The target is ribonuclease U2.

Target sequence: CDIPQSTNCGGNVYSNDDINTAIQGALDDVANGDRPDNYPHQYYDEASEDITLCCGSGPWSEFPLVYNGPYYSSRDNYVSPGPDRVIYQTNTGEFCATVTHTGAASYDGFTQCS

Starting minibinder sequence: SVFDFLVERFGVPEAAAREVERYLREAGYDLSDATDEEIIEAMGTPGGRDAFQAALVRAFADSPDELDALIEKHPELRRLWR

In silico complex, binder last:
């Protein structure tokens, strides 16, 4: 579906441009034959987390959603991915969801950003 | 120990597991006496998650496809990279 004008991930508010930058950054990394620090990678939809993926069927990828992105990290300069992710359709780049670890039932779980 | 955990639970090559153990120690995580449960708990904290992720990335810098395979194979690593 279309990228929203804004999304709120546990108090971190990201704009349309932030989300688009994250998806384009992820696609650029893959196109360059790179996957720095193993992002992006496959998103596994866990039914118990109740995430709505507006793009429909997979495969899906997850990539860190950050301010002033796109996210980048390297072995010589590790940068924490933070708690927030954009989920996109791996083959098309279509926006699927924003999700966050913030407020999830477990630290490694996701809840959907609003 | 974290070395035994990495080798036995995840099948990490011994050389890489020693590098991960060293990098974790440099980051302030000495898990040489830790149980599997303590290691999993540390991986689930914000600081520990970052330390484990950074250590694995450094240890597999020359073989990132191997790290990808481990992440896909092991639930604990998949969750670490969520």
């Amino acid at each position: 579906c279309d990228i929203p004008q804004s999304t709120n991930c546990g108090g971190n508010v990201y704009s349309n441009d932030d989300i688009n930058t994250a998806i384009q950054g992820a696609l650029d990394d893959v196109a360059n034959g790179d996957r720095p620090d193993n992002y992006p990678h496959q998103y596994y939809d866990e039914a118990s987390e109740d995430i709505t993926l507006c793009c429909g069927s997979g495969p899906w990828s997850e990539f860190p959603l950050v301010y002033n992105g796109p996210y980048y990290s390297s072995r010589d300069n590790y940068v924490s991915p933070g708690p927030d992710r954009v989920i996109y359709q791996t083959n098309t780049g279509e926006f699927c969801a924003t999700v966050t670890h913030t407020g999830a039932a477990s630290y490694d779980g996701f809840t959907q950003c609003s | 120990s974290v070395f035994d955990f990495l080798v036995e639970r995840f099948g990490v090559p011994e050389a890489a597991a020693r590098e991960v153990e060293r990098y974790l120690r440099e980051a302030g995580y000495d898990l040489s006496d830790a149980t599997d449960e303590e290691i999993i708990e540390a991986m689930g904290t914000p600081g520990g998650r970052d330390a484990f992720q950074a250590a694995l990335v450094r240890a597999f810098a020359d073989s990132p496809d191997e790290l990808d395979a481990l992440i896909e194979k092991h639930p604990e690593l998949r969750r670490l990279w969520r």

All structures and outcomes here are computed predictions, not laboratory measurements.

The first design changes the binder's D to E at position 68, and predicted binding is unchanged. In helix 5, D68 forms a salt bridge with target R35 and a hydrogen bond to target N38. The longer E68 keeps the salt bridge and rests against R35 but gives up the hydrogen bond, apparently an even trade. The starting design is retained.

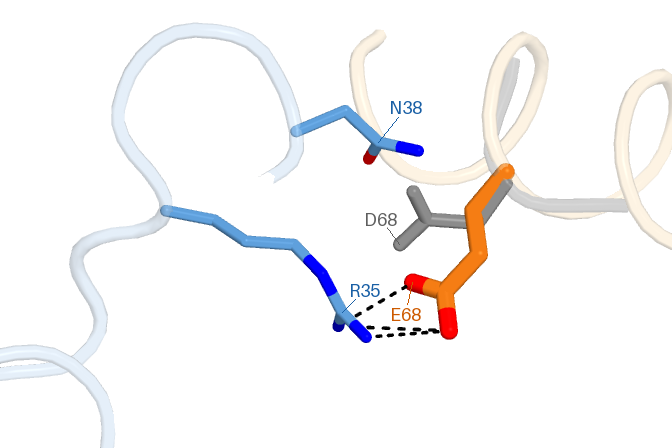
D to E at position 68, with the old side chain in gray, the new one in orange and target R35 and N38 in blue. Dashes in these pictures mark polar contacts in a single prediction; some don't hold up in repeat predictions, and the text doesn't count them.

Substituting W to H at position 81, in helix 6, leaves predicted binding about the same. Like tryptophan, histidine lies against target N38, Y39 and H41 and hydrogen-bonds to the backbone of target D37, although a backbone bond to Y39 is lost. Both rings offer an NH donor, which may explain why the smaller one suffices. W81 stays.

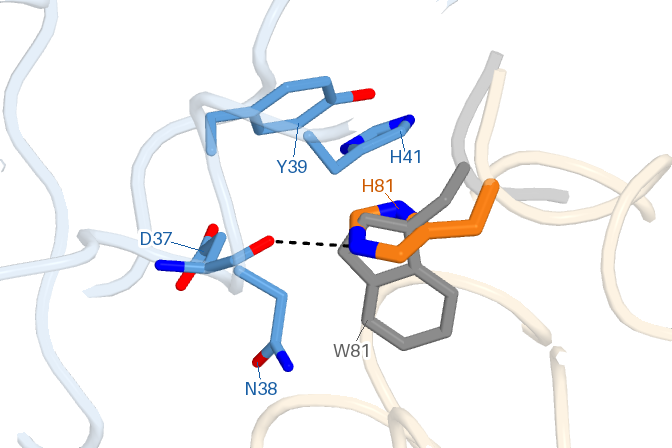
W to H at position 81, among target D37, N38, Y39 and H41.

The next design pairs V to S at position 57 with D to L at position 68, and predicted binding holds level. In helix 4, S57 replaces valine's packing against target D37 with a hydrogen bond. L68 cannot make aspartate's polar links to target R35 and N38 and only grazes them. Either those links matter little or serine compensates. Neither substitution is kept.

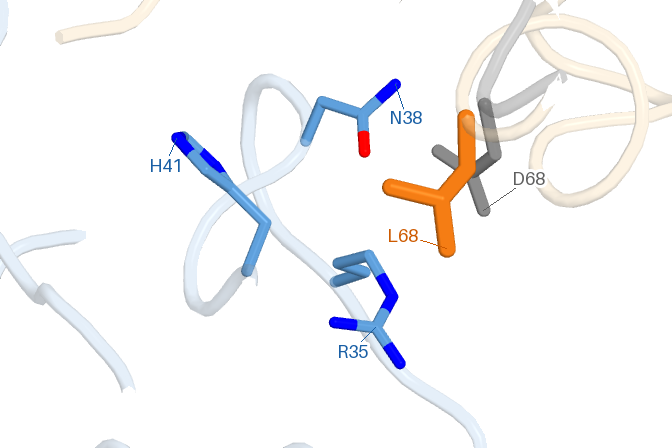
D to L at position 68, near target R35, N38 and H41.

With P to R at position 46, predicted binding is again unchanged. P46, in helix 4, sits against target Y107, whereas arginine makes only glancing contact with target T102 and Y107. The new charge finds no partner, and the proline contact seems dispensable. The starting design remains the best design so far.

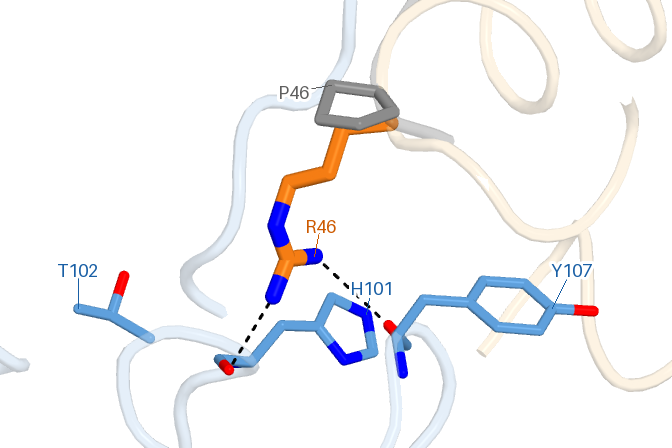
P to R at position 46, with target H101, T102 and Y107.

Combining G to A at position 44 with R to A at position 49 makes no appreciable difference to predicted binding. In helix 3, the added methyl group of A44 settles against target Y107, which glycine hardly reaches. In helix 4, A49 loses arginine's contact with Y107 and its hydrogen bond to target Y39, but also removes a positive charge near target R85. These effects may cancel, and the pair is set aside.

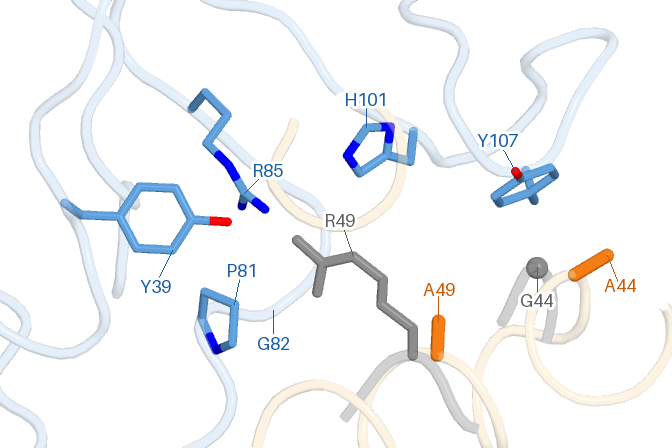
G to A at position 44 and R to A at position 49, with target Y39, R85 and Y107.

R to P at position 58 together with D to L at position 68 leaves predicted binding where it was. In helix 4, proline retains little of arginine's contact with target R75, while L68 again forfeits the bonds to target R35 and N38. This suggests that neither original side chain is essential here. Both substitutions are dropped.

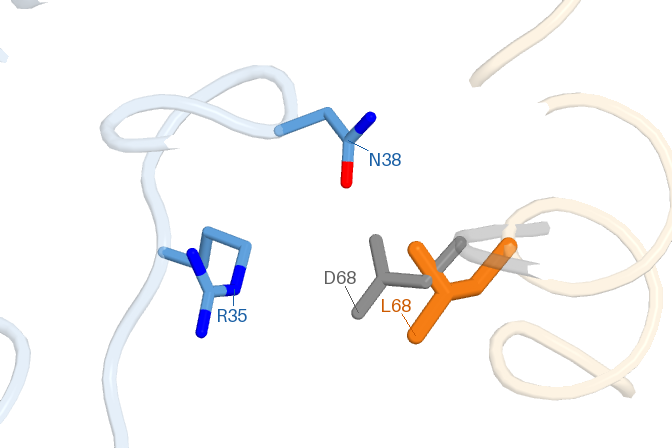
D to L at position 68, beside target R35 and N38.

After P to F at position 46, predicted binding is unchanged. The phenyl ring lies against target G82, whereas proline contacts target Y107. Binder R49 and A61 gain hydrogen bonds to target H101 and R75, respectively, but the rearrangement brings no evident net benefit. P46 stays.

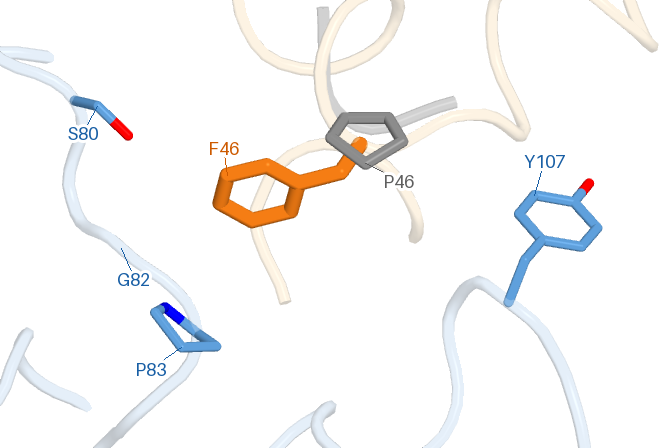
P to F at position 46, with target S80, G82, P83 and Y107.

Changing G to R at position 44 greatly improves predicted binding. Glycine only brushes target Y107, but arginine extends from helix 3 to lie against target D108 and form a salt bridge. Binder R49 also shifts, exchanging its bond to target Y39 for contacts with target P81 and the G82 backbone, while binder D68 loses its salt bridge. A long, positive side chain reaching an acidic loop residue is the likely source of the gain. This becomes the best design so far.

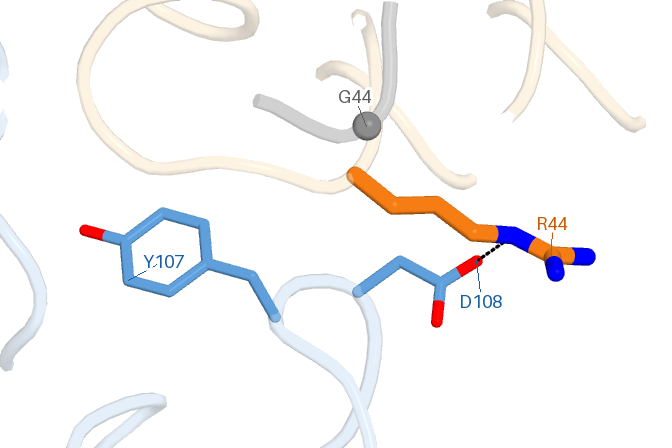
G to R at position 44, beside target Y107 and D108.

On that background, I to V at position 71 and R to K at position 82 sharply reduce predicted binding. The shorter V71, in helix 5, nearly loses contact with target N38. At the binder's C terminus, lysine keeps the salt bridge to target E49 and adds one to target E46, but lacks arginine's hydrogen bonds to the target backbone at Y44 and D108. Lost packing, lost hydrogen bonds or both could be responsible. Neither substitution is carried forward.

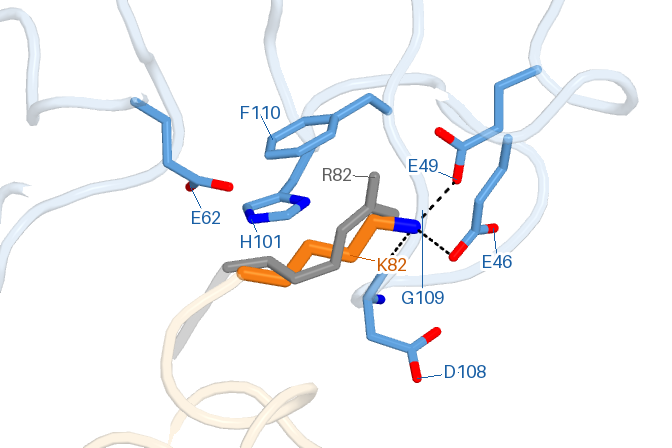
R to K at position 82, with target E46, E49, H101, D108 and F110.

A design with R to V at position 49 and D to P at position 50 shows strongly reduced predicted binding. V49 still touches target Y107 but no longer reaches target P81 or G82, and P50 loses aspartate's hydrogen bond to target S80. Proline may also strain helix 4, since it lacks a backbone NH. The effects cannot be separated, and the pair is discarded.

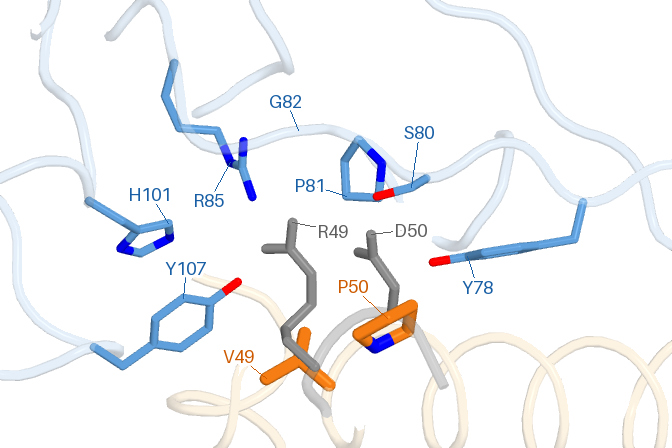
R to V at position 49 and D to P at position 50, with target Y78, S80, P81, G82 and Y107.

When R to A at position 44 accompanies Q to H at position 53, predicted binding is greatly reduced. Alanine removes the salt bridge to target D108. In helix 4, Q53 hydrogen-bonds to target Y39 and Y78, whereas the less flexible histidine only skims them. Both losses plausibly contribute, so R44 and Q53 stay.

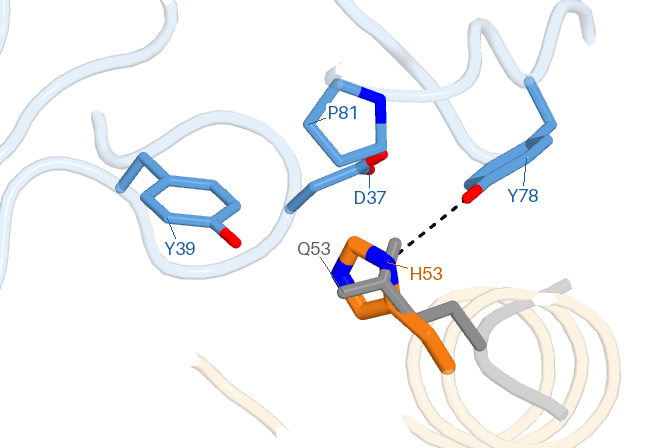
Q to H at position 53, among target D37, Y39, Y78 and P81.

The single substitution D to S at position 68 improves predicted binding. In the best design so far, D68 has only marginal contact with target N38 and R75. The small, neutral serine restores a hydrogen bond to N38, and binder E72 gains one to target Y44. Helix 5 may therefore sit more favorably, despite some losses elsewhere, including the bond from binder Q53 to target Y39. S68 is carried forward alongside R44.

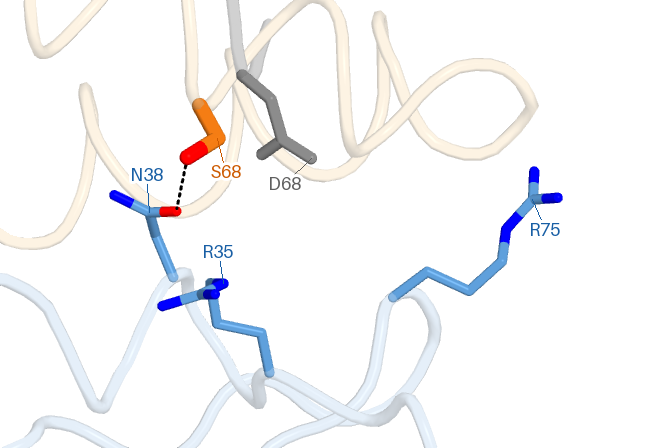
D to S at position 68, near target R35, N38 and R75.

Next come R to A at position 44 and D to T at position 50, which reduce predicted binding by a wide margin. A44 rests against target Y107 but cannot pair with target D108. D50 hydrogen-bonds to target Y78 and S80, while threonine scarcely meets either, perhaps because a carboxylate is better shaped to accept bonds from both. Either substitution could account for the decline, and neither is kept.

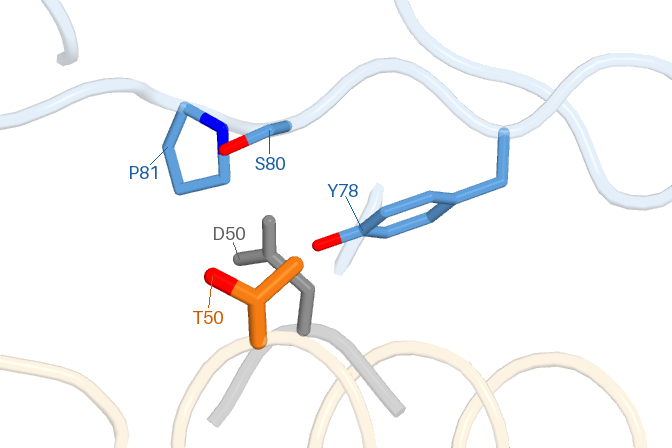
D to T at position 50, with target Y78, S80 and P81.

With R to W at position 44 and Q to R at position 53, predicted binding is heavily reduced. Tryptophan covers target Y107 and D108 without supplying a salt bridge. R53 gives up glutamine's contacts with target D37 and Y78 and, although it bonds to target Y39, brings a positive charge close to target R85. Repulsion there may compound the lost attraction at position 44. The best design so far stands.

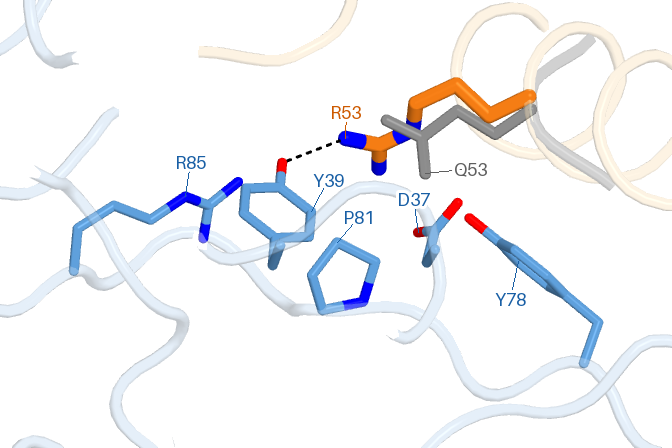
Q to R at position 53, among target D37, Y39, Y78, P81 and R85.

Pairing R to M at position 44 with R to L at position 78 reduces predicted binding. Methionine is long but uncharged, and it lies against target Y107 instead of bridging to target D108. Binder position 78, in helix 6, has only slight contact with target Y44 before and after. The missing salt bridge is thus the likelier cause, though this design does not isolate it. Both arginines stay.

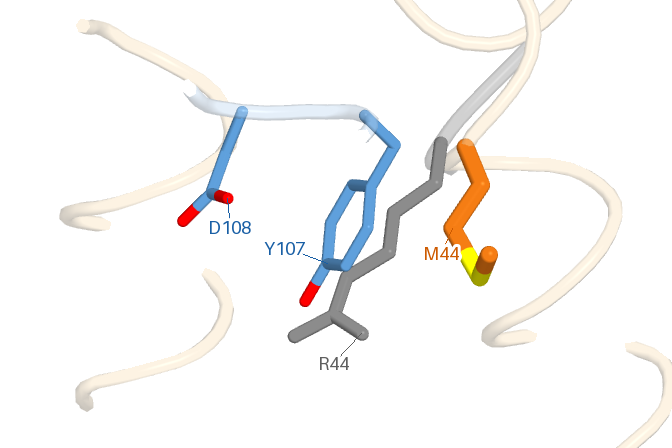
R to M at position 44, beside target Y107 and D108.

Substituting S to H at position 68 and R to N at position 82 greatly improves predicted binding. Histidine preserves the hydrogen bond to target N38 and adds packing against target R35. N82 loses the salt bridge to target E49 but keeps its own backbone bonds to target Y39, R85 and H101, a bond to the backbone of target D108 and contact with target F110. Elsewhere, binder R44 again lies against D108, and binder Q53 regains its bond to Y39. A better overall fit may explain the gain, which cannot be assigned to either substitution alone. Both enter the best design so far.

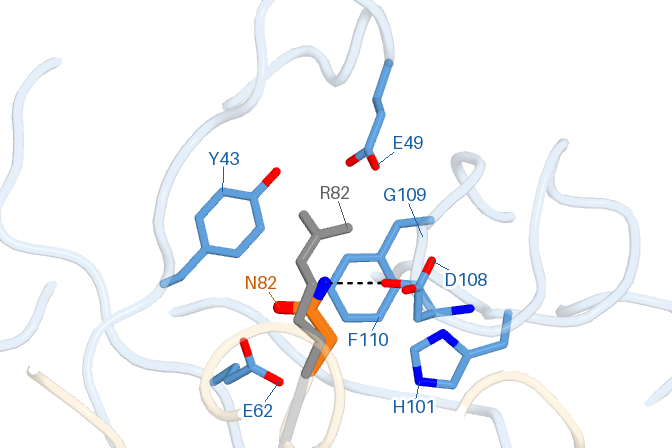
R to N at position 82, with target E49, E62, H101, D108 and F110.

Changing D to R at position 50 leaves predicted binding much reduced. Aspartate nestles against target Y78 and S80 and hydrogen-bonds to both, whereas arginine finds no stable contact. Neighboring binder R49 also loses its hold on target P81 and G82. This lone substitution suggests that the target loop suits a short hydrogen-bond acceptor far better than a long, positive donor. D50 is retained.

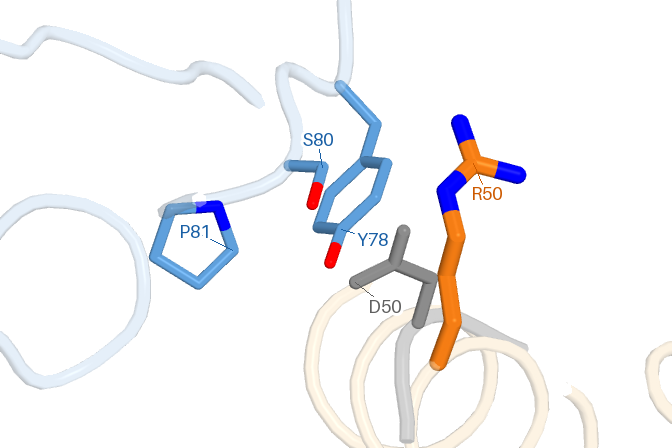
D to R at position 50, near target Y78, S80 and P81.

The best design overall carries G to R at position 44, D to H at position 68 and R to N at position 82. Its predicted binding is greatly improved over the start, and its interface is modelled with confidence.

Final sequence: SVFDFLVERFGVPEAAAREVERYLREAGYDLSDATDEEIIEAMRTPGGRDAFQAALVRAFADSPDELHALIEKHPELRRLWN

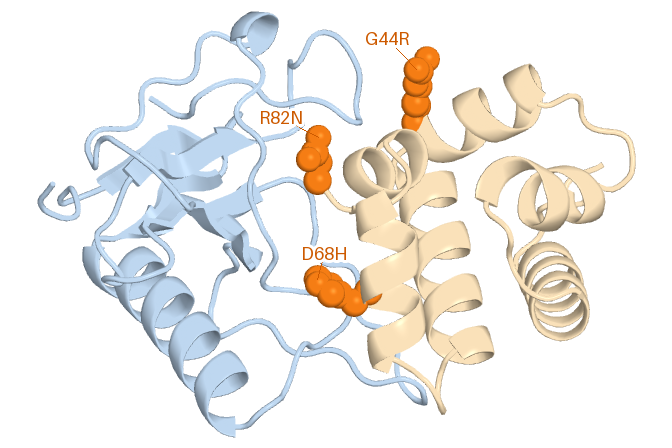
The whole final complex, with the target in pale blue, the binder in pale orange and the side chains that differ from the start as orange spheres.

Against this target, the predictions most clearly favor arginine at binder position 44, pairing with target D108, and aspartate at position 50, bonding to target Y78 and S80. Each is supported by a single substitution. Glutamine at position 53, linking target Y39 and Y78, and isoleucine at position 71, against target N38, also appear worth keeping, though that evidence comes from paired substitutions.

With R44 present, the predictions favor a neutral polar side chain at binder position 68 that bonds to target N38, such as serine or histidine. Position 81 accepts either tryptophan or histidine as a ring that packs and donates a hydrogen bond. Position 82 engages target Y39, R85 and H101 through its backbone and seems not to need a positive charge: asparagine, tested together with H68, keeps the bond to the target D108 backbone that lysine lacks.

The predictions disfavor designs that replace R44 with a nonpolar residue, break the hydrogen bonds of D50 or put arginine at position 53 near target R85. Larger side chains at binder position 46 bring no predicted gain in the starting design.